Student: The target is a DNA polymerase beta domain protein region from Geminocystaceae.

Target sequence: MSNELYYVQKGMKINYHQNRNINPIIQERLGVSWENIVSFCQHFKIKELALFGSILRDDFSVNSDVDFLITLSSDTNLNWTYFQLMEEELRNMINREIDIIFKENLEKSANWIRKKEILSTAEVIYES

Starting nanobody sequence: QVQLQESGGGLVQPGGSLRLSCAASGFTSSDRYDSWVRQAPGEGREWVSVIYLVSGATFYADSVKGRFTIARDNVKNTLYLLMDSLKSDDTAVYYCARKRHNNPNNFEAFTHWGQGTQVTVSS

Computed backbone of the complex, before any changes:
């Protein structure tokens, strides 16, 4: 068997050529280039961008929302206008319904079961 | 299909407090935001506060930050605005609104407004 066939079987999970360990299946589901993800995150001073929810599972479909867990840099002043711009740009880039949770808000949540589920399953796709 | 009804307005002295309520009948899975918006006499509408229903995140206009608190009772389907340290500049009709965030196909169909409740702050 050739080395290419080995990589196909083994490459179900790994990127050997990317700065952001994005699963190729997930990147295909997002439908956006790495450069667009970086540009978006830099524009909004995102320290960490992660995915959670159905995009990470086998039940993801054409009608599924995409769920984002976002950490902003400590010097970012998040206000309603900034949130609206971020949400609109991300939704247009993904071309799907999206939901945003800020990690700081999640960590304050009294719903510890949901908090634990999201934090333990989230997959980081960008770090500054 | 969503109907919104505000209550709790009234006349109050500067430095006083009020709690506004907005009872909603109906809810759709596409709703994302509950908001308070106010309109002073002779002026345009001014956004006051919003709560993002997905995460419970809250946002405030700079003019009310630290004095107003938005909250929601999901069981009663009721939105609240707790207003403290009221000033004469807070005099306005206060509206609650429910909105889906920007959807290119049908944005305007998902913005619903109540009829408003008057808040008057005067000595």
């Amino acid at each position: 068997m050739s080395n290419e066939l080995y990589y196909v079987q083994k490459g179900m999970k790994i990127n050997y050529h990317q700065n952001r360990n994005i699963n190729p299946i997930i990147q295909e589901r997002l439908g956006v280039s790495w450069e667009n993800i970086v540009s978006f995150c830099q524009h909004f001073k995102i320290k960490e961008l992660a995915l959670f929810g159905s995009i990470l599972r086998d039940d993801f479909s054409v009608n599924s929302d995409v769920d984002f867990l976002i950490t902003l840099s400590s010097d970012t002043n998040l206000n309603w206008t900034y949130f609206q711009l971020m949400e609109e740009e991300l939704r247009n880039m993904i071309n799907r319904e999206i939901d945003i949770i800020f990690k700081e808000n999640l960590e304050k949540s009294a719903n510890w079961i949901r908090k634990k589920e999201i934090l333990s399953t989230a997959e980081v796709i960008y770090e500054s | 299909q969503v109907q919104l009804q505000e209550s709790g307005g009234g006349l109050v002295q500067p430095g006083g407090s009020l709690r506004l309520s907005c009872a909603a009948s109906g809810f759709t899975s596409s709703d994302r935001y509950d908001s308070w918006v106010r309109q002073a006499p002779g002026e345009g509408r001014e956004w006051v506060s919003v709560i993002y229903l997905v995460s419970g995140a809250t946002f405030y206009a700079d003019s009310v930050k630290g004095r107003f608190t938005i909250a929601r009772d999901n069981v009663k389907n009721t939105l609240y605005l707790l207003m403290d340290s009221l000033k004469s500049d807070d005099t306005a009709v206060y509206y609650c609104a429910r909105k889906r965030h920007n959807n290119p196909n049908n944005f305007e169909a998902f913005t619903h407004w109540g009829q408003g409740t008057q808040v008057t702050v005067s000595s």

Tutor: Every structure and outcome here is a computed prediction, not a measurement.

Student: Numbering each chain sequentially, would Y33L with V50G in the binder disrupt binding?

Tutor: Yes, binding is predicted to weaken. In the starting design, binder Tyr33 lies against target Trp80 and Phe83, and binder Val50 also meets Trp80. Smaller side chains may leave these rings poorly covered, but the variant has no reliable pose to show it.

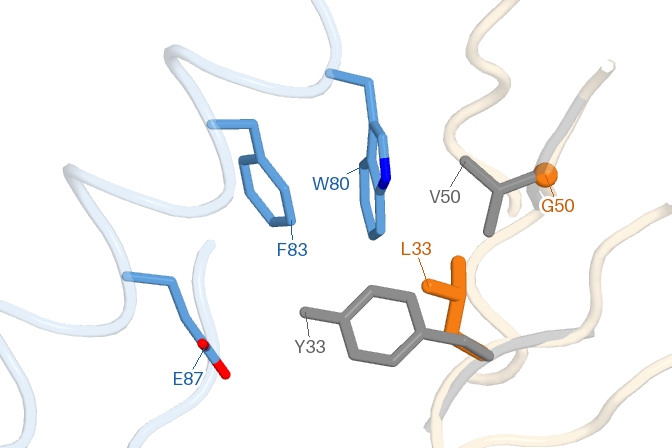
Y33L and V50G laid onto the earlier pose near target Trp80, Phe83 and Glu87, with old side chains gray, new ones orange and target residues blue. Each close-up shows one of several predicted models, with close polar atoms joined by dashes; some don't hold up in repeat predictions, and the text doesn't count them.

Student: Is the V50D version a better binder than the starting design?

Tutor: No, it is predicted to be poorer. Its position on the target is uncertain, but a charged aspartate probably suits the ring of target Trp80 less well than a nonpolar valine does.

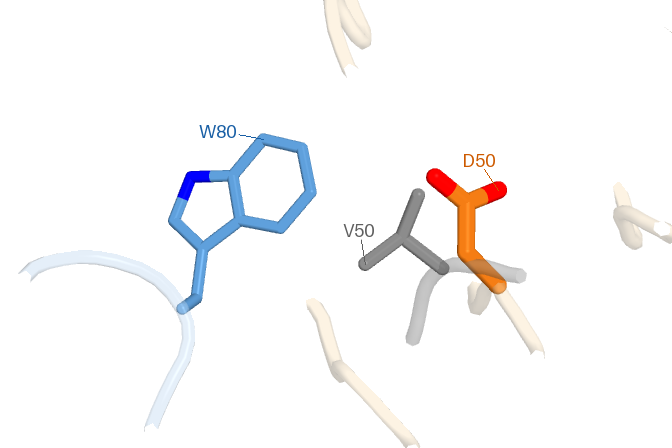
V50D beside target Trp80.

Student: Were the binder to carry N102A, how would it fare?

Tutor: It is predicted to bind far better. In CDR3, binder Asn102 only grazes target Glu87. Alanine nestles among target Trp80, Phe83, Gln84 and Glu87, and its backbone hydrogen bonds to Gln84. The small side chain seems to let the loop settle against this helix. N102A is carried forward.

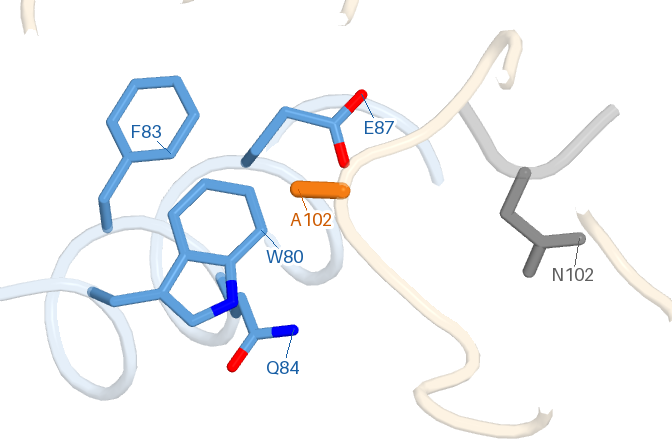
N102A among target Trp80, Phe83, Gln84 and Glu87, with the old binder laid onto the new pose.

Student: Would adding A57L disrupt binding?

Tutor: No, it enhances predicted binding. Binder Ala57, in CDR2, only brushes target Asn105, whereas leucine reaches target Leu78, Phe83 and Phe102. It plausibly covers a hydrophobic patch that alanine is too short to reach. The best design so far now carries N102A and A57L.

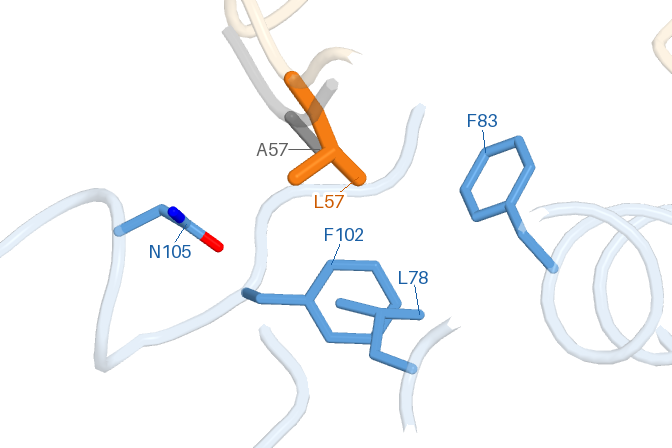
A57L with target Leu78, Phe83, Phe102 and Asn105.

Student: Is the F110Y version a better binder than the best design so far?

Tutor: No, they are predicted to be on par. Neither ring at this CDR3 position keeps a lasting contact with the target, so the added hydroxyl appears to have little to offer. The mutation is not kept.

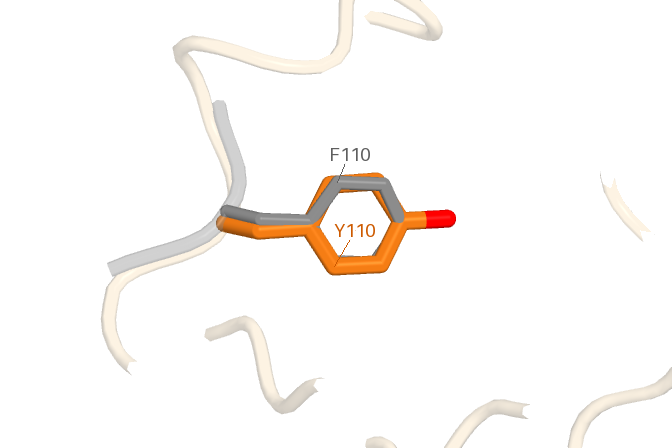
F110Y, with no target residue close enough to be drawn.

Student: How would the binder fare with R32Y and S55L?

Tutor: Far worse, by prediction. Binder Arg32, in CDR1, forms salt bridges with target Asp65 and Asp99, while binder Ser55 only skims target Ile100 and Ile101. Losing the positive charge is a plausible cause, but the mutations come together and the variant cannot be placed with confidence.

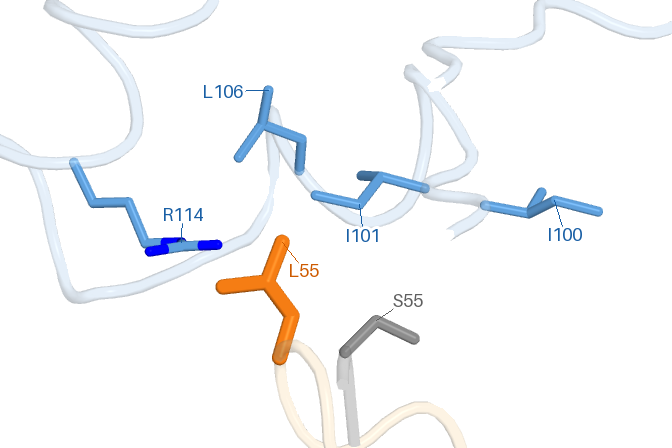
S55L near target Ile100, Ile101, Leu106 and Arg114.

Student: Would V54L with N103D disrupt binding?

Tutor: Yes, modelled binding weakens. Binder position 54 touches target Asp99 either way. Binder Asn103 hydrogen bonds to target Gln84 and Glu88; aspartate keeps a backbone bond to Gln84 and gains a salt bridge with target Arg91, but brings negative charge close to Glu87 and Glu88. Binder Leu57 also loses target Leu78. Repulsion may outweigh the gains, though neither mutation is tested alone.

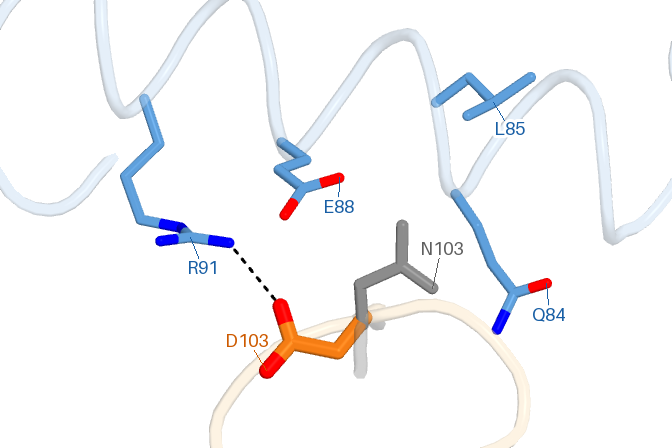
N103D near target Gln84, Leu85, Glu88 and Arg91.

Student: Is the version with L57A and N105R a better binder?

Tutor: No, it is predicted to be much poorer. Returning binder position 57 to alanine gives up its contacts with target Leu78, Phe83 and Phe102, a likely cost given the earlier gain from leucine. Binder position 105 trades faint contacts with target Trp80 and Gln84 for one with Glu88, and may add to the loss.

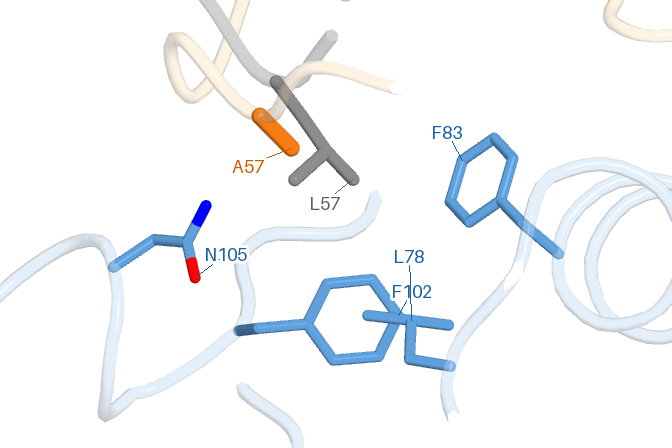
L57A with target Leu78, Phe83, Phe102 and Asn105.

Student: Were the binder to carry H101Y, how would it compare with the best design so far?

Tutor: Likely on par, the predictions say. At this CDR3 position, histidine and tyrosine both rest against target Arg91 and Glu97 and hydrogen bond to Glu97. Either polar ring seems able to do the job, and histidine stays.

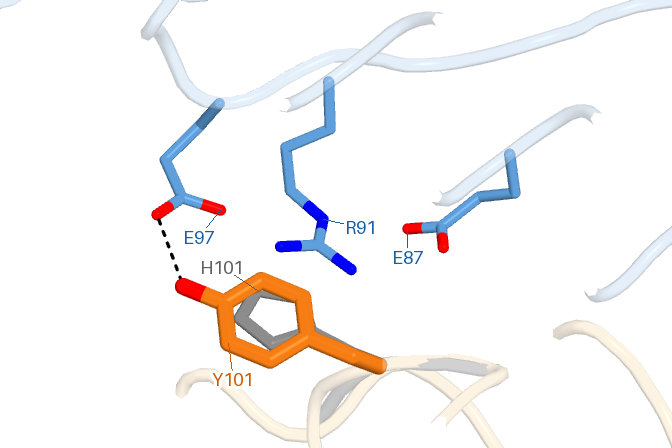
H101Y beside target Glu87, Arg91 and Glu97.

Student: Would Y52M with F59M disrupt binding?

Tutor: Yes, predicted binding falls sharply. In CDR2, binder Tyr52 contacts target Phe83 and Ile100 and hydrogen bonds to the Ile100 backbone; methionine keeps only Phe83. At binder position 59, methionine retains target Leu78, Asn79 and Trp80 but loses Phe83, as does binder Leu57. Flexible chains seem poor substitutes for these rings, though the blame cannot be divided.

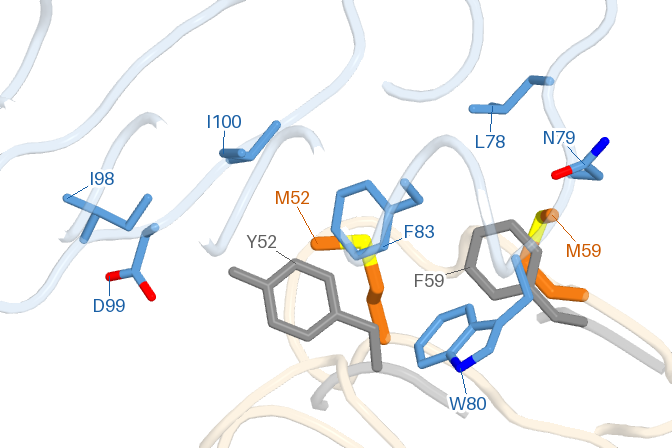
Y52M and F59M with target Leu78, Asn79, Trp80, Phe83 and Ile100.

Student: Is the version with Y33S and N103H a better binder?

Tutor: No, it is expected to bind far more poorly. Binder position 33 loses its hold on target Trp80 and Phe83, and position 103 lets go of target Gln84 and Glu88. The binder shifts, and its Tyr52 leaves target Ile100 to hydrogen bond with Trp80. Either mutation could contribute.

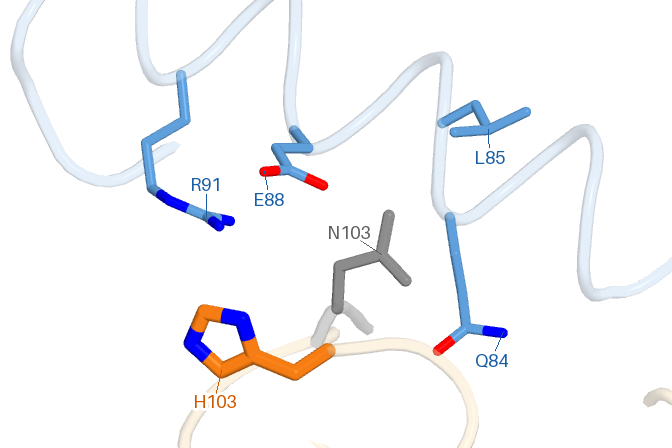
N103H near target Gln84, Leu85, Glu88 and Arg91.

Student: How would V50D fare now that the binder carries N102A and A57L?

Tutor: It is predicted to do worse than the best design so far. Aspartate loses valine's contact with target Trp80, and binder Tyr33 loses that ring too, although binder Pro104 picks it up. A setback in both backgrounds suggests that this spot prefers a nonpolar side chain to an acid.

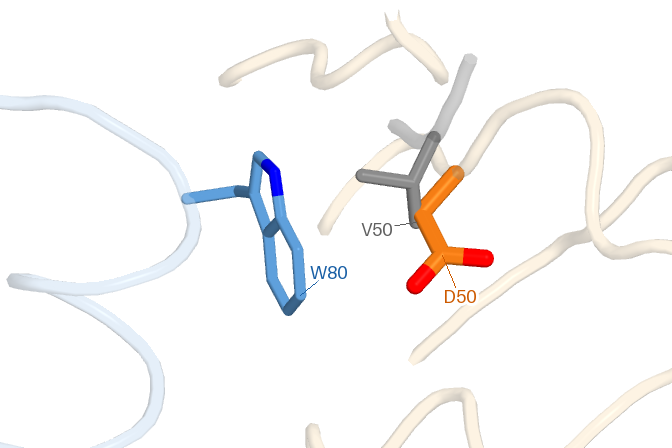
V50D next to target Trp80.

Student: Would Y33M alone disrupt binding?

Tutor: Yes, severely in the prediction. Methionine at this CDR1 position still touches target Trp80 but no longer Phe83. The binder moves, its Tyr52 parts from target Ile100, and its Arg32 exchanges target Asp65 for Glu97. This single mutation suggests that the tyrosine ring helps set the whole pose, and that being hydrophobic is not enough.

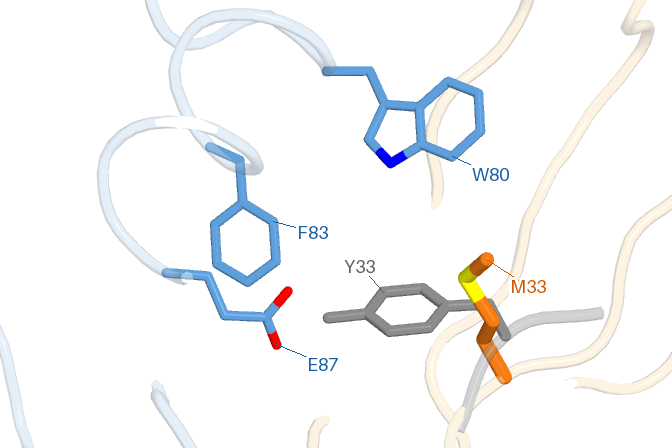
Y33M with target Trp80, Phe83 and Glu87.

Student: Does combining Y33T and V54Q make a better binder?

Tutor: No, computed binding is far poorer. Binder Gln54 meets target Asp99 as valine does, but binder Thr33 holds neither target Trp80 nor Phe83, and the pose moves again. The resemblance to Y33M points to the missing tyrosine, without clearing V54Q.

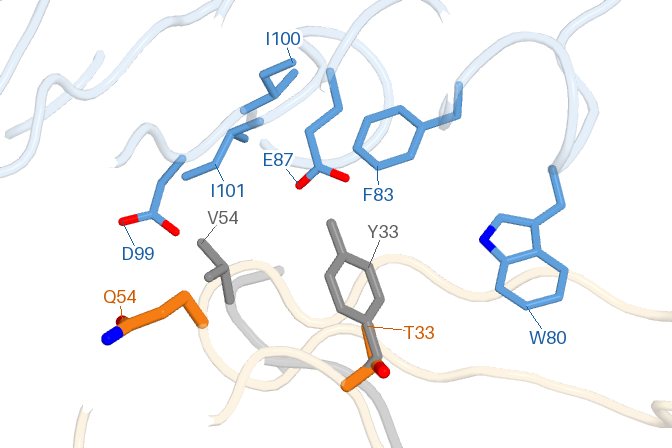
Y33T and V54Q near target Trp80, Phe83, Asp99 and Ile101.

Student: Were the binder to carry N105A, how would it fare?

Tutor: Predicted binding is about the same. Binder Asn105 has only glancing contact with target Trp80 and Gln84, and alanine has none that persists, so there is apparently little to lose. Asparagine stays.

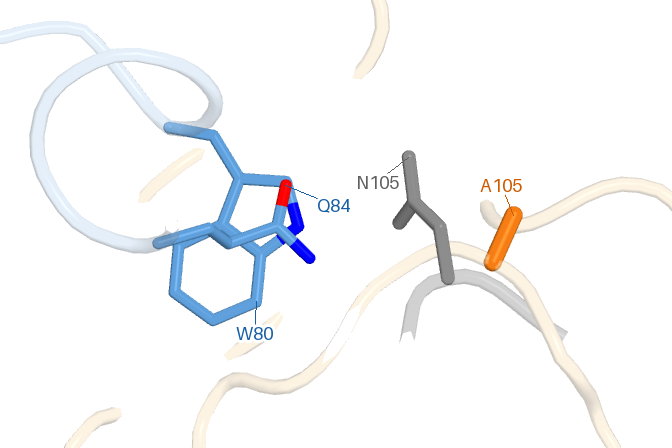
N105A near target Trp80 and Gln84.

Student: Would H101Y with N103T disrupt binding?

Tutor: No, predicted binding looks undisturbed. Binder Tyr101 again preserves histidine's contacts. Binder Thr103 lies against target Gln84 and Glu88 without asparagine's hydrogen bonds, which suggests that those bonds are dispensable. Neither mutation is kept.

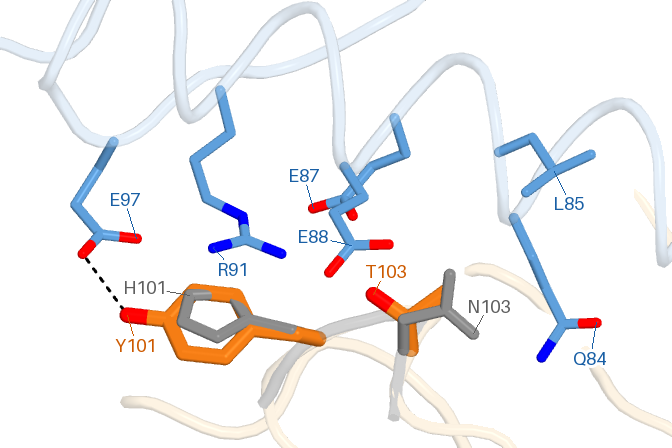
H101Y and N103T with target Gln84, Glu88, Arg91 and Glu97.

Student: Is the version with N103L and F110Y better than the best design so far?

Tutor: Yes, it is predicted to be the better binder. Binder Leu103 gives up the hydrogen bonds but still rests on target Gln84 and Glu88, perhaps fitting the nonpolar stems of their side chains. Binder Tyr33 also gains a hydrogen bond to target Glu87. Binder Tyr110 stays out of steady contact and makes little difference alone, so N103L is the likelier cause. Both are carried forward.

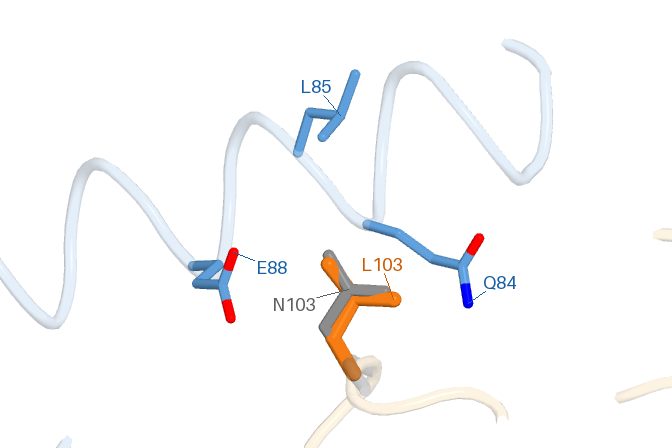
N103L beside target Gln84, Leu85 and Glu88.

Student: How would that design fare with V50I added?

Tutor: It is expected to bind about equally well. Isoleucine meets target Trp80 as valine does, while binder Phe59 loses contact with target Leu78. A slightly larger nonpolar side chain seems tolerated without benefit, so valine stays.

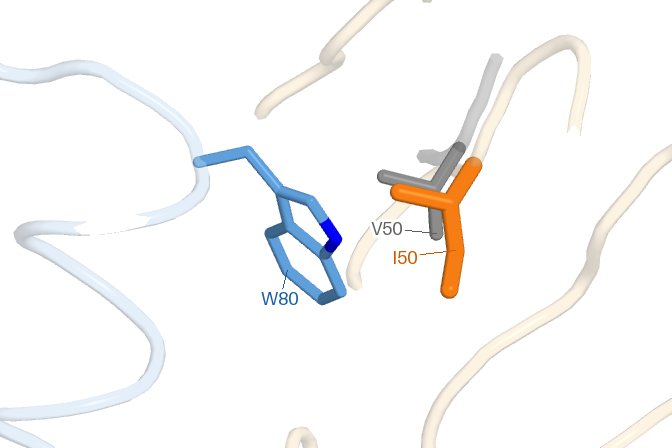
V50I beside target Trp80.

Student: Which design is best overall?

Tutor: The one carrying A57L, N102A, N103L and F110Y. It is predicted to bind far better than the start, with a confidently modelled interface.

Its sequence is: QVQLQESGGGLVQPGGSLRLSCAASGFTSSDRYDSWVRQAPGEGREWVSVIYLVSGLTFYADSVKGRFTIARDNVKNTLYLLMDSLKSDDTAVYYCARKRHALPNNFEAYTHWGQGTQVTVSS

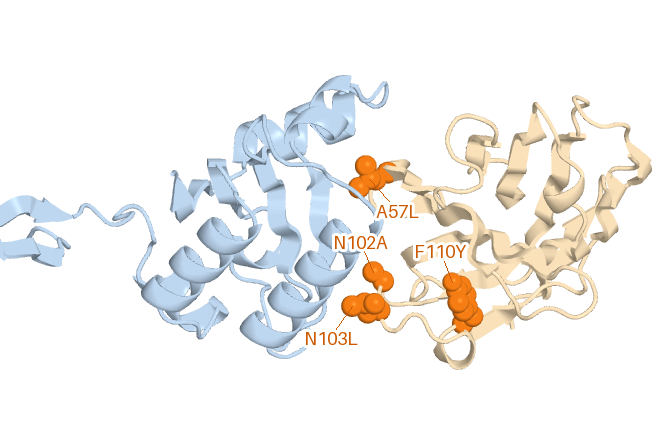
The whole final complex, with the target pale blue, the binder pale orange and the side chains that differ from the start as orange spheres.

Student: What does this target want from a binder?

Tutor: The predictions favor aromatic and nonpolar cover around target Trp80 and Phe83. The binder supplies it with Tyr33, framework Trp47, valine or isoleucine at 50, Phe59 and Tyr52, which also bonds to the backbone of target Ile100. Binder Leu57 extends that cover across target Leu78 and Phe102. In CDR3, they favor a small alanine at 102 and leucine at 103 against the target helix.

Around this core, the favored design pairs binder Arg32 with target Asp65 and Asp99, and binder Arg100 with target Glu97, which also accepts a polar ring at binder position 101. The case for binder Trp47 and Arg100 rests on contacts alone, since neither is varied.

The predictions argue against replacing binder Tyr33, shortening Leu57 to alanine or putting aspartate at 50. On the less direct evidence of paired mutations, they also discourage losing Arg32, placing aspartate at 103, and exchanging the rings at 52 and 59 for methionine.